Engineer: The surface this antibody Fv covers combines an N-terminal stretch, several helices and the adjoining loops of a rhodanese-related sulfurtransferase from Actinomycetospora.

The target reads: MYQEMSVHELAEGLERRDVVLLDVRDADHFAAGHIPGSLPVRLPDLPGRLRDPEDELWVRLFGARRPVLIRVGVVGDAERSIDAAAILGEVGVESYVVAGGTRAWSAAGRPLNRRW

The starting binder reads: VH: DVQLQESGPSLVKPSQTLSLTCSVTGDSIFYGVWSWIRKFPGNRLEYMGYVKYRDRTNYNPSLKSRISITRDTSKNQYYLDLNSVTTEDTATYYCANLNRGYWGQGTLVTVSA VL: DIVLTQSPATLSVTPGNSVSLSCRASQSVSMQLHWYQQKSHESPRLLIKYAYYRQSGIPSRFRGRGRGTRFRLSINSVETEDFGMYFCQQTKNNQLTFGGGTKLEIK

Here is the predicted structure of the unmutated complex.
Amino acid sequence: MYQEMSVHELAEGLERRDVVLLDVRDADHFAAGHIPGSLPVRLPDLPGRLRDPEDELWVRLFGARRPVLIRVGVVGDAERSIDAAAILGEVGVESYVVAGGTRAWSAAGRPLNRRW
Amino acid sequence: DVQLQESGPSLVKPSQTLSLTCSVTGDSIFYGVWSWIRKFPGNRLEYMGYVKYRDRTNYNPSLKSRISITRDTSKNQYYLDLNSVTTEDTATYYCANLNRGYWGQGTLVTVSA
Amino acid sequence: DIVLTQSPATLSVTPGNSVSLSCRASQSVSMQLHWYQQKSHESPRLLIKYAYYRQSGIPSRFRGRGRGTRFRLSINSVETEDFGMYFCQQTKNNQLTFGGGTKLEIK
Repeated sequence: MYQEMSVHELAEGLERRDVVLLDVRDADHFAAGHIPGSLPVRLPDLPGRLRDPEDELWVRLFGARRPVLIRVGVVGDAERSIDAAAILGEVGVESYVVAGGTRAWSAAGRPLNRRW
Repeated sequence: DVQLQESGPSLVKPSQTLSLTCSVTGDSIFYGVWSWIRKFPGNRLEYMGYVKYRDRTNYNPSLKSRISITRDTSKNQYYLDLNSVTTEDTATYYCANLNRGYWGQGTLVTVSA
Repeated sequence: DIVLTQSPATLSVTPGNSVSLSCRASQSVSMQLHWYQQKSHESPRLLIKYAYYRQSGIPSRFRGRGRGTRFRLSINSVETEDFGMYFCQQTKNNQLTFGGGTKLEIK
């Protein structure tokens, strides 16, 4: 299951550290400009990362030391966002597709990072 | 291969609590969304609720005052408790992981004096 | 509450012919509409997820389409194994509801 999240909601969640943002676009788009704090994720790797207790993403989502609910935002094209949502849903994680992606983020006057 | 199996009483008296168990094999219930669905006479399906990681739940608003869904990851089981049943709660009860398309075989529960 | 209305309630068809089943939502569910088949004395079987995505092992004669409030499930060249109940289900905003079903039966 997935929902939508506005760039305003995303910014608030990132500031409060109650959102993990996944960027499932290709590497070139990520390097050219991405929302600060986003994690680049190759879709083939995502299922394994979500089941590995040593993975940073796993610890943030399922780790006992994180009492605050973590929402998962997704930036990508429609098909990749749907695929990521399906993978996340299989492990019980609800995801939020970021409405308008990096374009809407920039249009709201917010900075993008470049490179890793 | 993930398998789900319902167990519990087939007959419950009005005003009692209906309690069912879903036993899951083939994967850990730590991951995933674990639901209860029921089918009434006349083939109407009703989503009842789910439980997932951190014991988070979601309940059908029409049942919220009398439903509880819990899990025990050490036994790889999750449970349905439905309080204050009436004859209108007679249905076949399914446990399911809807995201992955896995369902138990269903168990008929009759509520009758 | 999002109400799903399925039509027709019963659809009689001769094997080999094609059919289309309708599901209408009382408000937009975007693409969060899924299709199930249930045969007598069996559990529901997920056919199509997110309006379009046929699940593994489901024959290509099953096709879903739609977005928002109007959805259809098509079955090209119905086979005898296809008879049974068909349900749509939506998952928008964690308010999971099922349609009333369409019975597909032999003519």

Analyst: All structures and outcomes here are computed rather than measured, with each effect resting on how a predicted interface is rated. H: and L: mark the binder's heavy and light chains, each numbered sequentially, and target residues have no prefix.

Engineer: H:Arg100 rests against Glu90, close to the like-charged Arg51. Could swapping H:arginine 100 to glutamate cost the binder some grip?

Analyst: Yes, the predicted grip loosens greatly, so the starting design remains our template, the best so far. The variant cannot be placed reliably, leaving its contacts unknown. Repulsion from Glu90 may outweigh any attraction to Arg51.

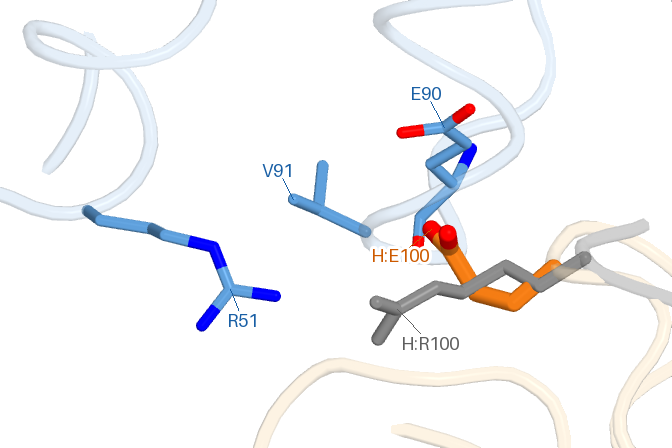
H:arginine 100 to glutamate, overlaid on the earlier pose, with the old side chain gray, the new one orange and target residues Arg51, Glu90 and Val91 blue. Only one of the repeated predictions is pictured each time, with dashes for its possible hydrogen bonds; the text goes by what most predictions agree on, which may be fewer bonds.

Engineer: L:Tyr53 leans on Ile82. L:tyrosine 53 to arginine: keep or toss?

Analyst: Keep; predicted binding improves, and this becomes the template. Arginine retains the Ile82 contact and adds a salt bridge to Asp83. Its long stem and charged tip probably suit a helix where a greasy residue adjoins an acid.

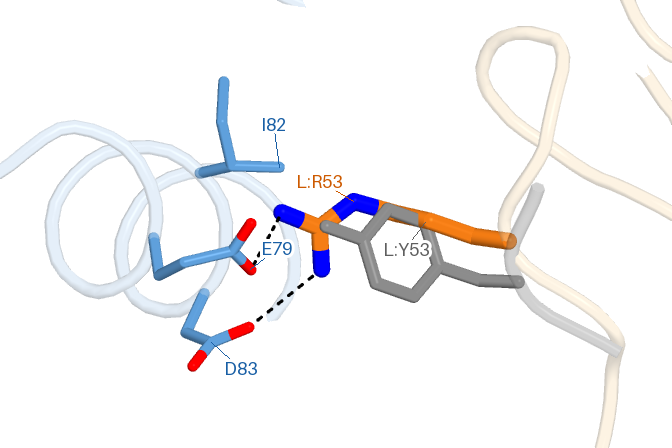
L:tyrosine 53 to arginine, beside Glu79, Ile82 and Asp83.

Engineer: Take that residue, touching Ile82 and Asp83, and swap L:arginine 53 to phenylalanine. Claim: variant and template bind about equally. True or false?

Analyst: False; the variant is predicted to bind worse, so arginine stays. Phenylalanine only grazes Ile82 and cannot pair with Asp83, which supports the value of the charge.

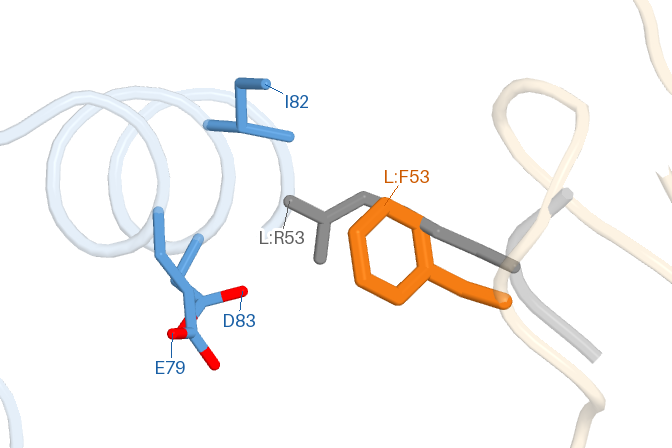
L:arginine 53 to phenylalanine, beside Glu79, Ile82 and Asp83.

Engineer: H:Phe30, in the first heavy-chain loop, nestles against Trp58 and Phe62. Is binding enhanced by H:phenylalanine 30 to methionine?

Analyst: No, it is sharply diminished in the prediction, and phenylalanine stays. Methionine finds no lasting contact. Nearby, H:Tyr31 loses Arg51 and trades its Trp58 hydrogen bond for packing, while H:Val33 loses Gly92. A rigid ring against the target's aromatic pair seems to position the whole loop.

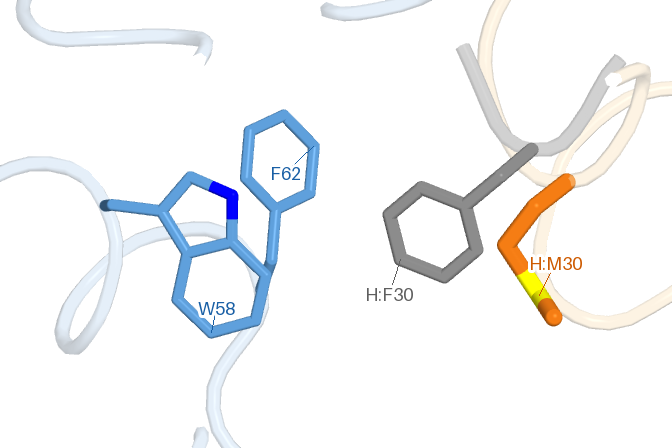
H:phenylalanine 30 to methionine, with Trp58 and Phe62.

Engineer: H:Lys52, in the second heavy-chain loop, hydrogen-bonds to the Gly92 backbone. Could H:lysine 52 to threonine weaken the hold?

Analyst: No, the modelled hold stays about as before, and the template keeps lysine. Threonine also bonds to that backbone, suggesting that a neutral hydroxyl can serve as well as a charged amine.

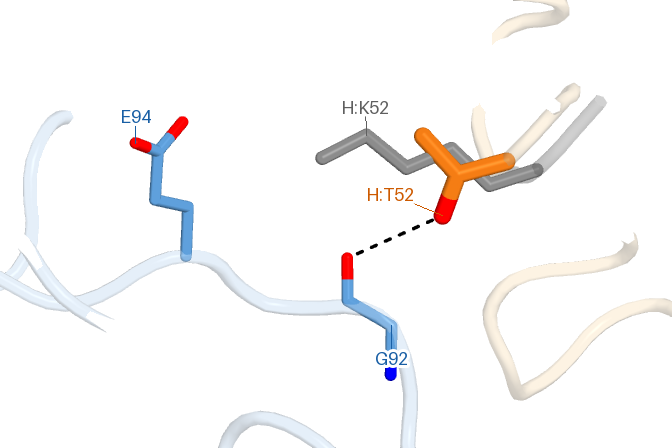
H:lysine 52 to threonine, near Gly92 and Glu94.

Engineer: H:Tyr31 touches Arg51, Phe62 and Val91 and hydrogen-bonds to Trp58. H:tyrosine 31 to aspartate: keep or toss?

Analyst: Toss; computed binding is far worse. Aspartate forms a salt bridge with Arg51 and still meets Val91, but gives up Phe62 and Trp58. Placing a short, charged group in this largely hydrophobic patch probably costs more than the bridge repays.

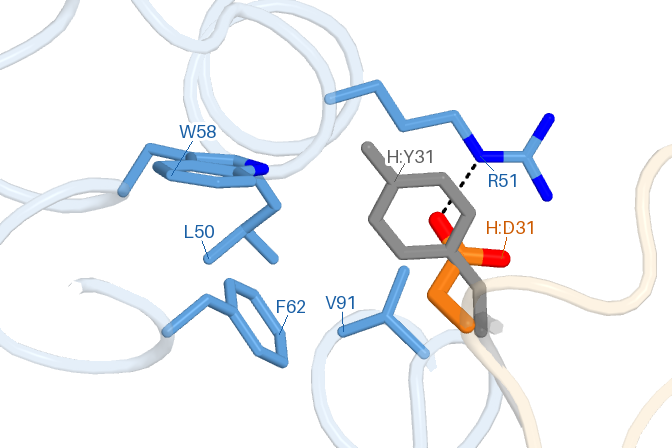
H:tyrosine 31 to aspartate, among Arg51, Trp58, Phe62 and Val91.

Engineer: H:Gly32 makes a backbone-to-backbone hydrogen bond with Val91. Claim: swapping H:glycine 32 to arginine leaves binding about equal. True or false?

Analyst: False; the variant is expected to bind far worse, and glycine stays. No dependable arrangement of the complex emerges. Plausibly, backbones this close leave no room for a large side chain, or the loop needs a bend that glycine allows.

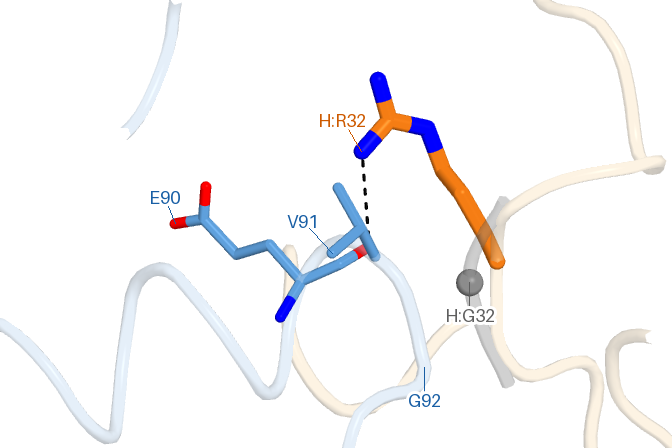
H:glycine 32 to arginine, by Glu90, Val91 and Gly92.

Engineer: L:Met31, in the first light-chain loop, has no consistent partner on the target. Is binding enhanced by L:methionine 31 to asparagine?

Analyst: No, predicted binding is essentially unaltered, so methionine remains. Asparagine gains a hydrogen bond to Tyr2, but that may merely replace a bond to water.

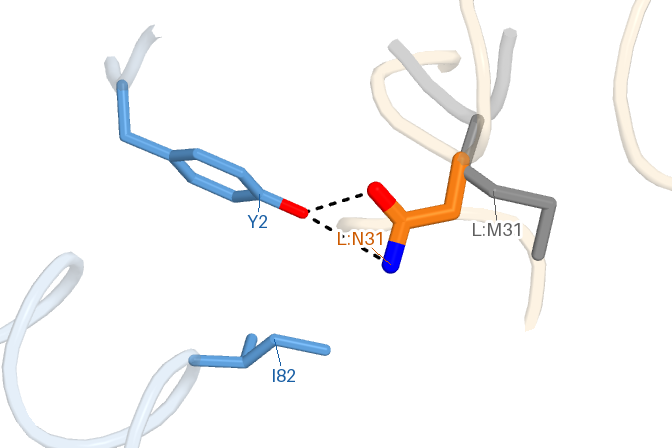
L:methionine 31 to asparagine, with Tyr2 and Ile82.

Engineer: Its neighbour L:Gln32 bonds to the Tyr2 backbone. Could L:glutamine 32 to asparagine cost some grip?

Analyst: No, the predicted grip tightens, and the swap joins the template. Asparagine keeps the bond and also lies against Tyr2. L:Met31 now touches Tyr2 and bonds to it through its own backbone, while L:Tyr50 reaches Ala86. The shorter amide probably draws the loop closer.

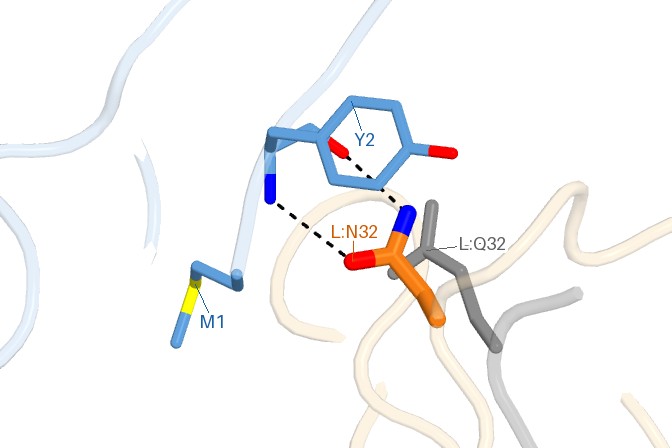
L:glutamine 32 to asparagine, next to Met1 and Tyr2.

Engineer: Back to H:Arg100, against Glu90 and near Arg51. H:arginine 100 to histidine: keep or toss?

Analyst: Toss; modelled binding worsens. Histidine still meets Glu90 and removes the like-charge pairing, and H:Asn99 gains contact with Glu90, but L:Thr91 loses Met1. Together with the glutamate result, this suggests that a positive charge near Glu90 is worth having despite Arg51.

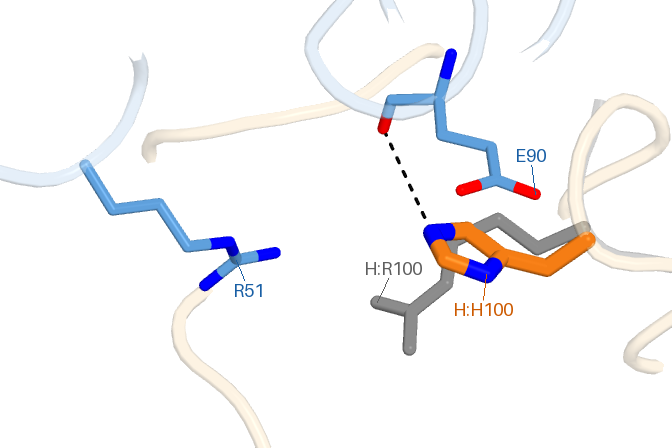
H:arginine 100 to histidine, with Arg51 and Glu90.

Engineer: H:Val33 touches Gly92. Claim: the H:valine 33 to phenylalanine variant and the template bind about equally. True or false?

Analyst: False; the variant is predicted to bind better and becomes the template. The ring spreads across Met1, Gly89, Gly92 and Val93. Glycines leave their backbone accessible, and a broad, flat side chain likely covers surface that valine cannot reach.

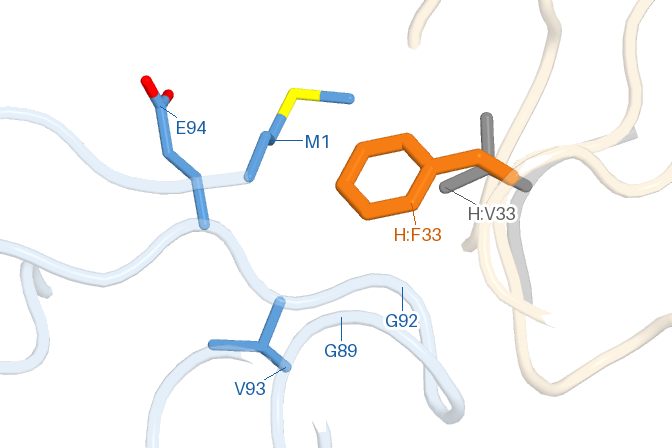
H:valine 33 to phenylalanine, among Met1, Gly89, Gly92 and Val93.

Engineer: H:Tyr31 still contacts Arg51, Trp58, Phe62 and Val91. Is binding enhanced by H:tyrosine 31 to glutamine?

Analyst: No, computed binding is essentially unchanged, and tyrosine stays. Glutamine keeps Phe62 and Val91 and hydrogen-bonds to the Leu50 backbone. A ring therefore looks optional. Unlike aspartate, glutamine is neutral and long enough to reach Phe62, which may explain the difference.

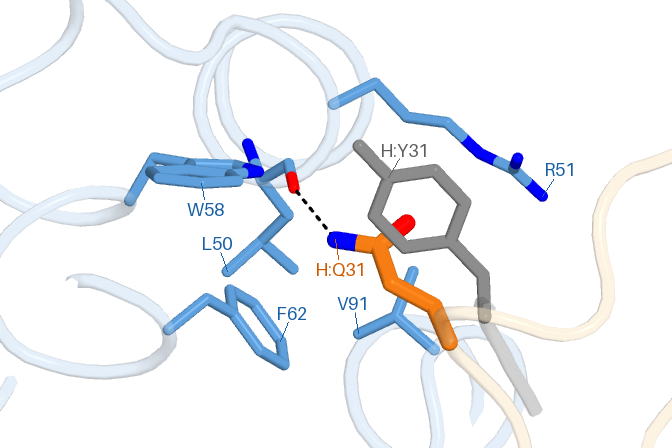
H:tyrosine 31 to glutamine, among Leu50, Arg51, Trp58, Phe62 and Val91.

Engineer: H:Arg54 bonds to the backbones of Gly63 and Arg66. Could H:arginine 54 to glutamate loosen the grip?

Analyst: No, the expected grip is much the same, and the template retains arginine. Glutamate loses those bonds and just brushes Arg66. The contacts do not explain why this charge reversal is tolerated.

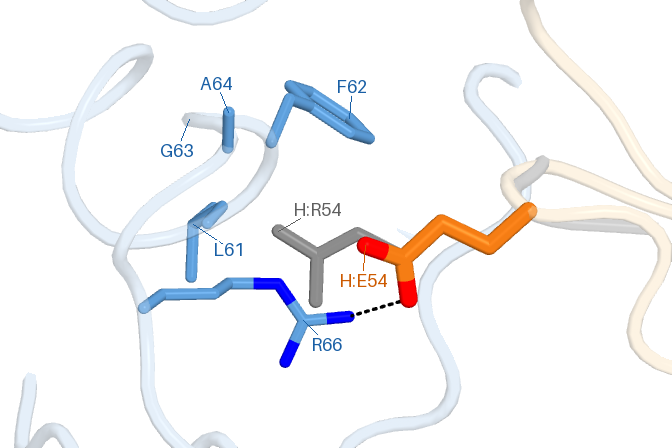
H:arginine 54 to glutamate, near Leu61, Gly63 and Arg66.

Engineer: L:Ser30 sits against Tyr2. L:serine 30 to lysine: keep or toss?

Analyst: Either, since predicted binding is about the same; serine stays. Lysine contacts Glu4 instead and forms a salt bridge there. Tethering a flexible side chain and shedding water may cancel the attraction.

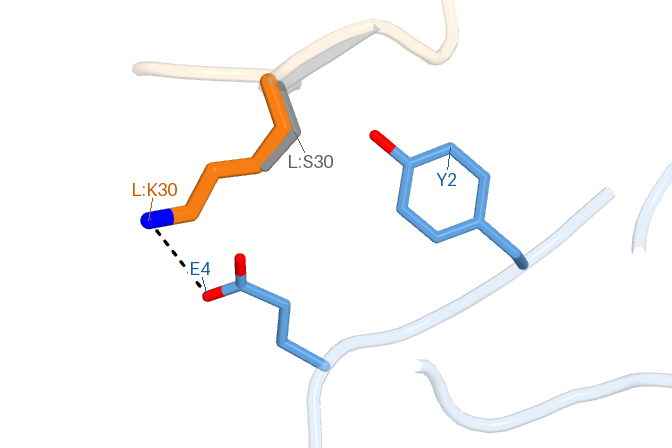
L:serine 30 to lysine, with Tyr2 and Glu4.

Engineer: H:Tyr50 makes only glancing contact with Met1. Claim: H:tyrosine 50 to phenylalanine gives binding like the template's. True or false?

Analyst: True, the two are modelled as about equal, so tyrosine remains. Phenylalanine settles against Met1, while L:Ser30 loses Tyr2. The hydroxyl appears dispensable.

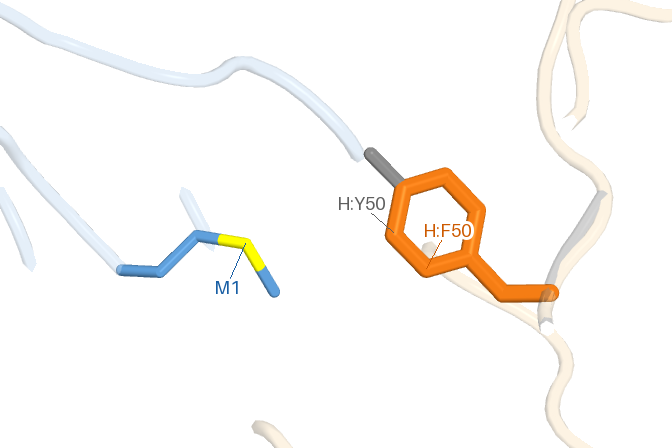
H:tyrosine 50 to phenylalanine, beside Met1.

Engineer: Which design comes out best overall?

Analyst: The one carrying L:tyrosine 53 to arginine, L:glutamine 32 to asparagine and H:valine 33 to phenylalanine. It is predicted to bind far better than the start, with a confidently modelled interface.

Its sequence is: VH: DVQLQESGPSLVKPSQTLSLTCSVTGDSIFYGFWSWIRKFPGNRLEYMGYVKYRDRTNYNPSLKSRISITRDTSKNQYYLDLNSVTTEDTATYYCANLNRGYWGQGTLVTVSA VL: DIVLTQSPATLSVTPGNSVSLSCRASQSVSMNLHWYQQKSHESPRLLIKYAYRRQSGIPSRFRGRGRGTRFRLSINSVETEDFGMYFCQQTKNNQLTFGGGTKLEIK

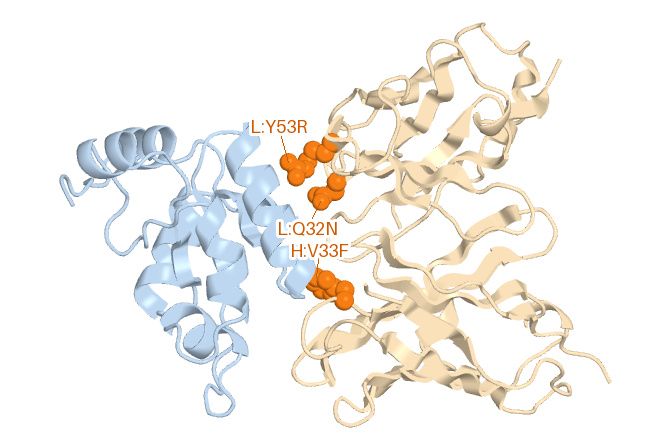
The whole final complex, with the target pale blue, the binder pale orange and side chains that differ from the start as orange spheres.

Engineer: What does this target want from a binder?

Analyst: The predictions favor a closely fitted first heavy-chain loop. That means an aromatic ring at H:30 against Trp58 and Phe62, a neutral side chain at H:31 that can both pack and hydrogen-bond, glycine at H:32 against the Val91 backbone, and a broad ring at H:33 over Gly89 and Gly92. They also favor arginine at H:100 beside Glu90, a short amide at L:32 against Tyr2, and arginine at L:53 to pair with Asp83.

They argue against methionine at H:30, aspartate at H:31, a bulky charged residue at H:32, and giving up either of those arginines. Positions H:50, H:52, H:54, L:30 and L:31 tolerate the swaps tried, and an added hydrogen bond or salt bridge does not by itself ensure better predicted binding.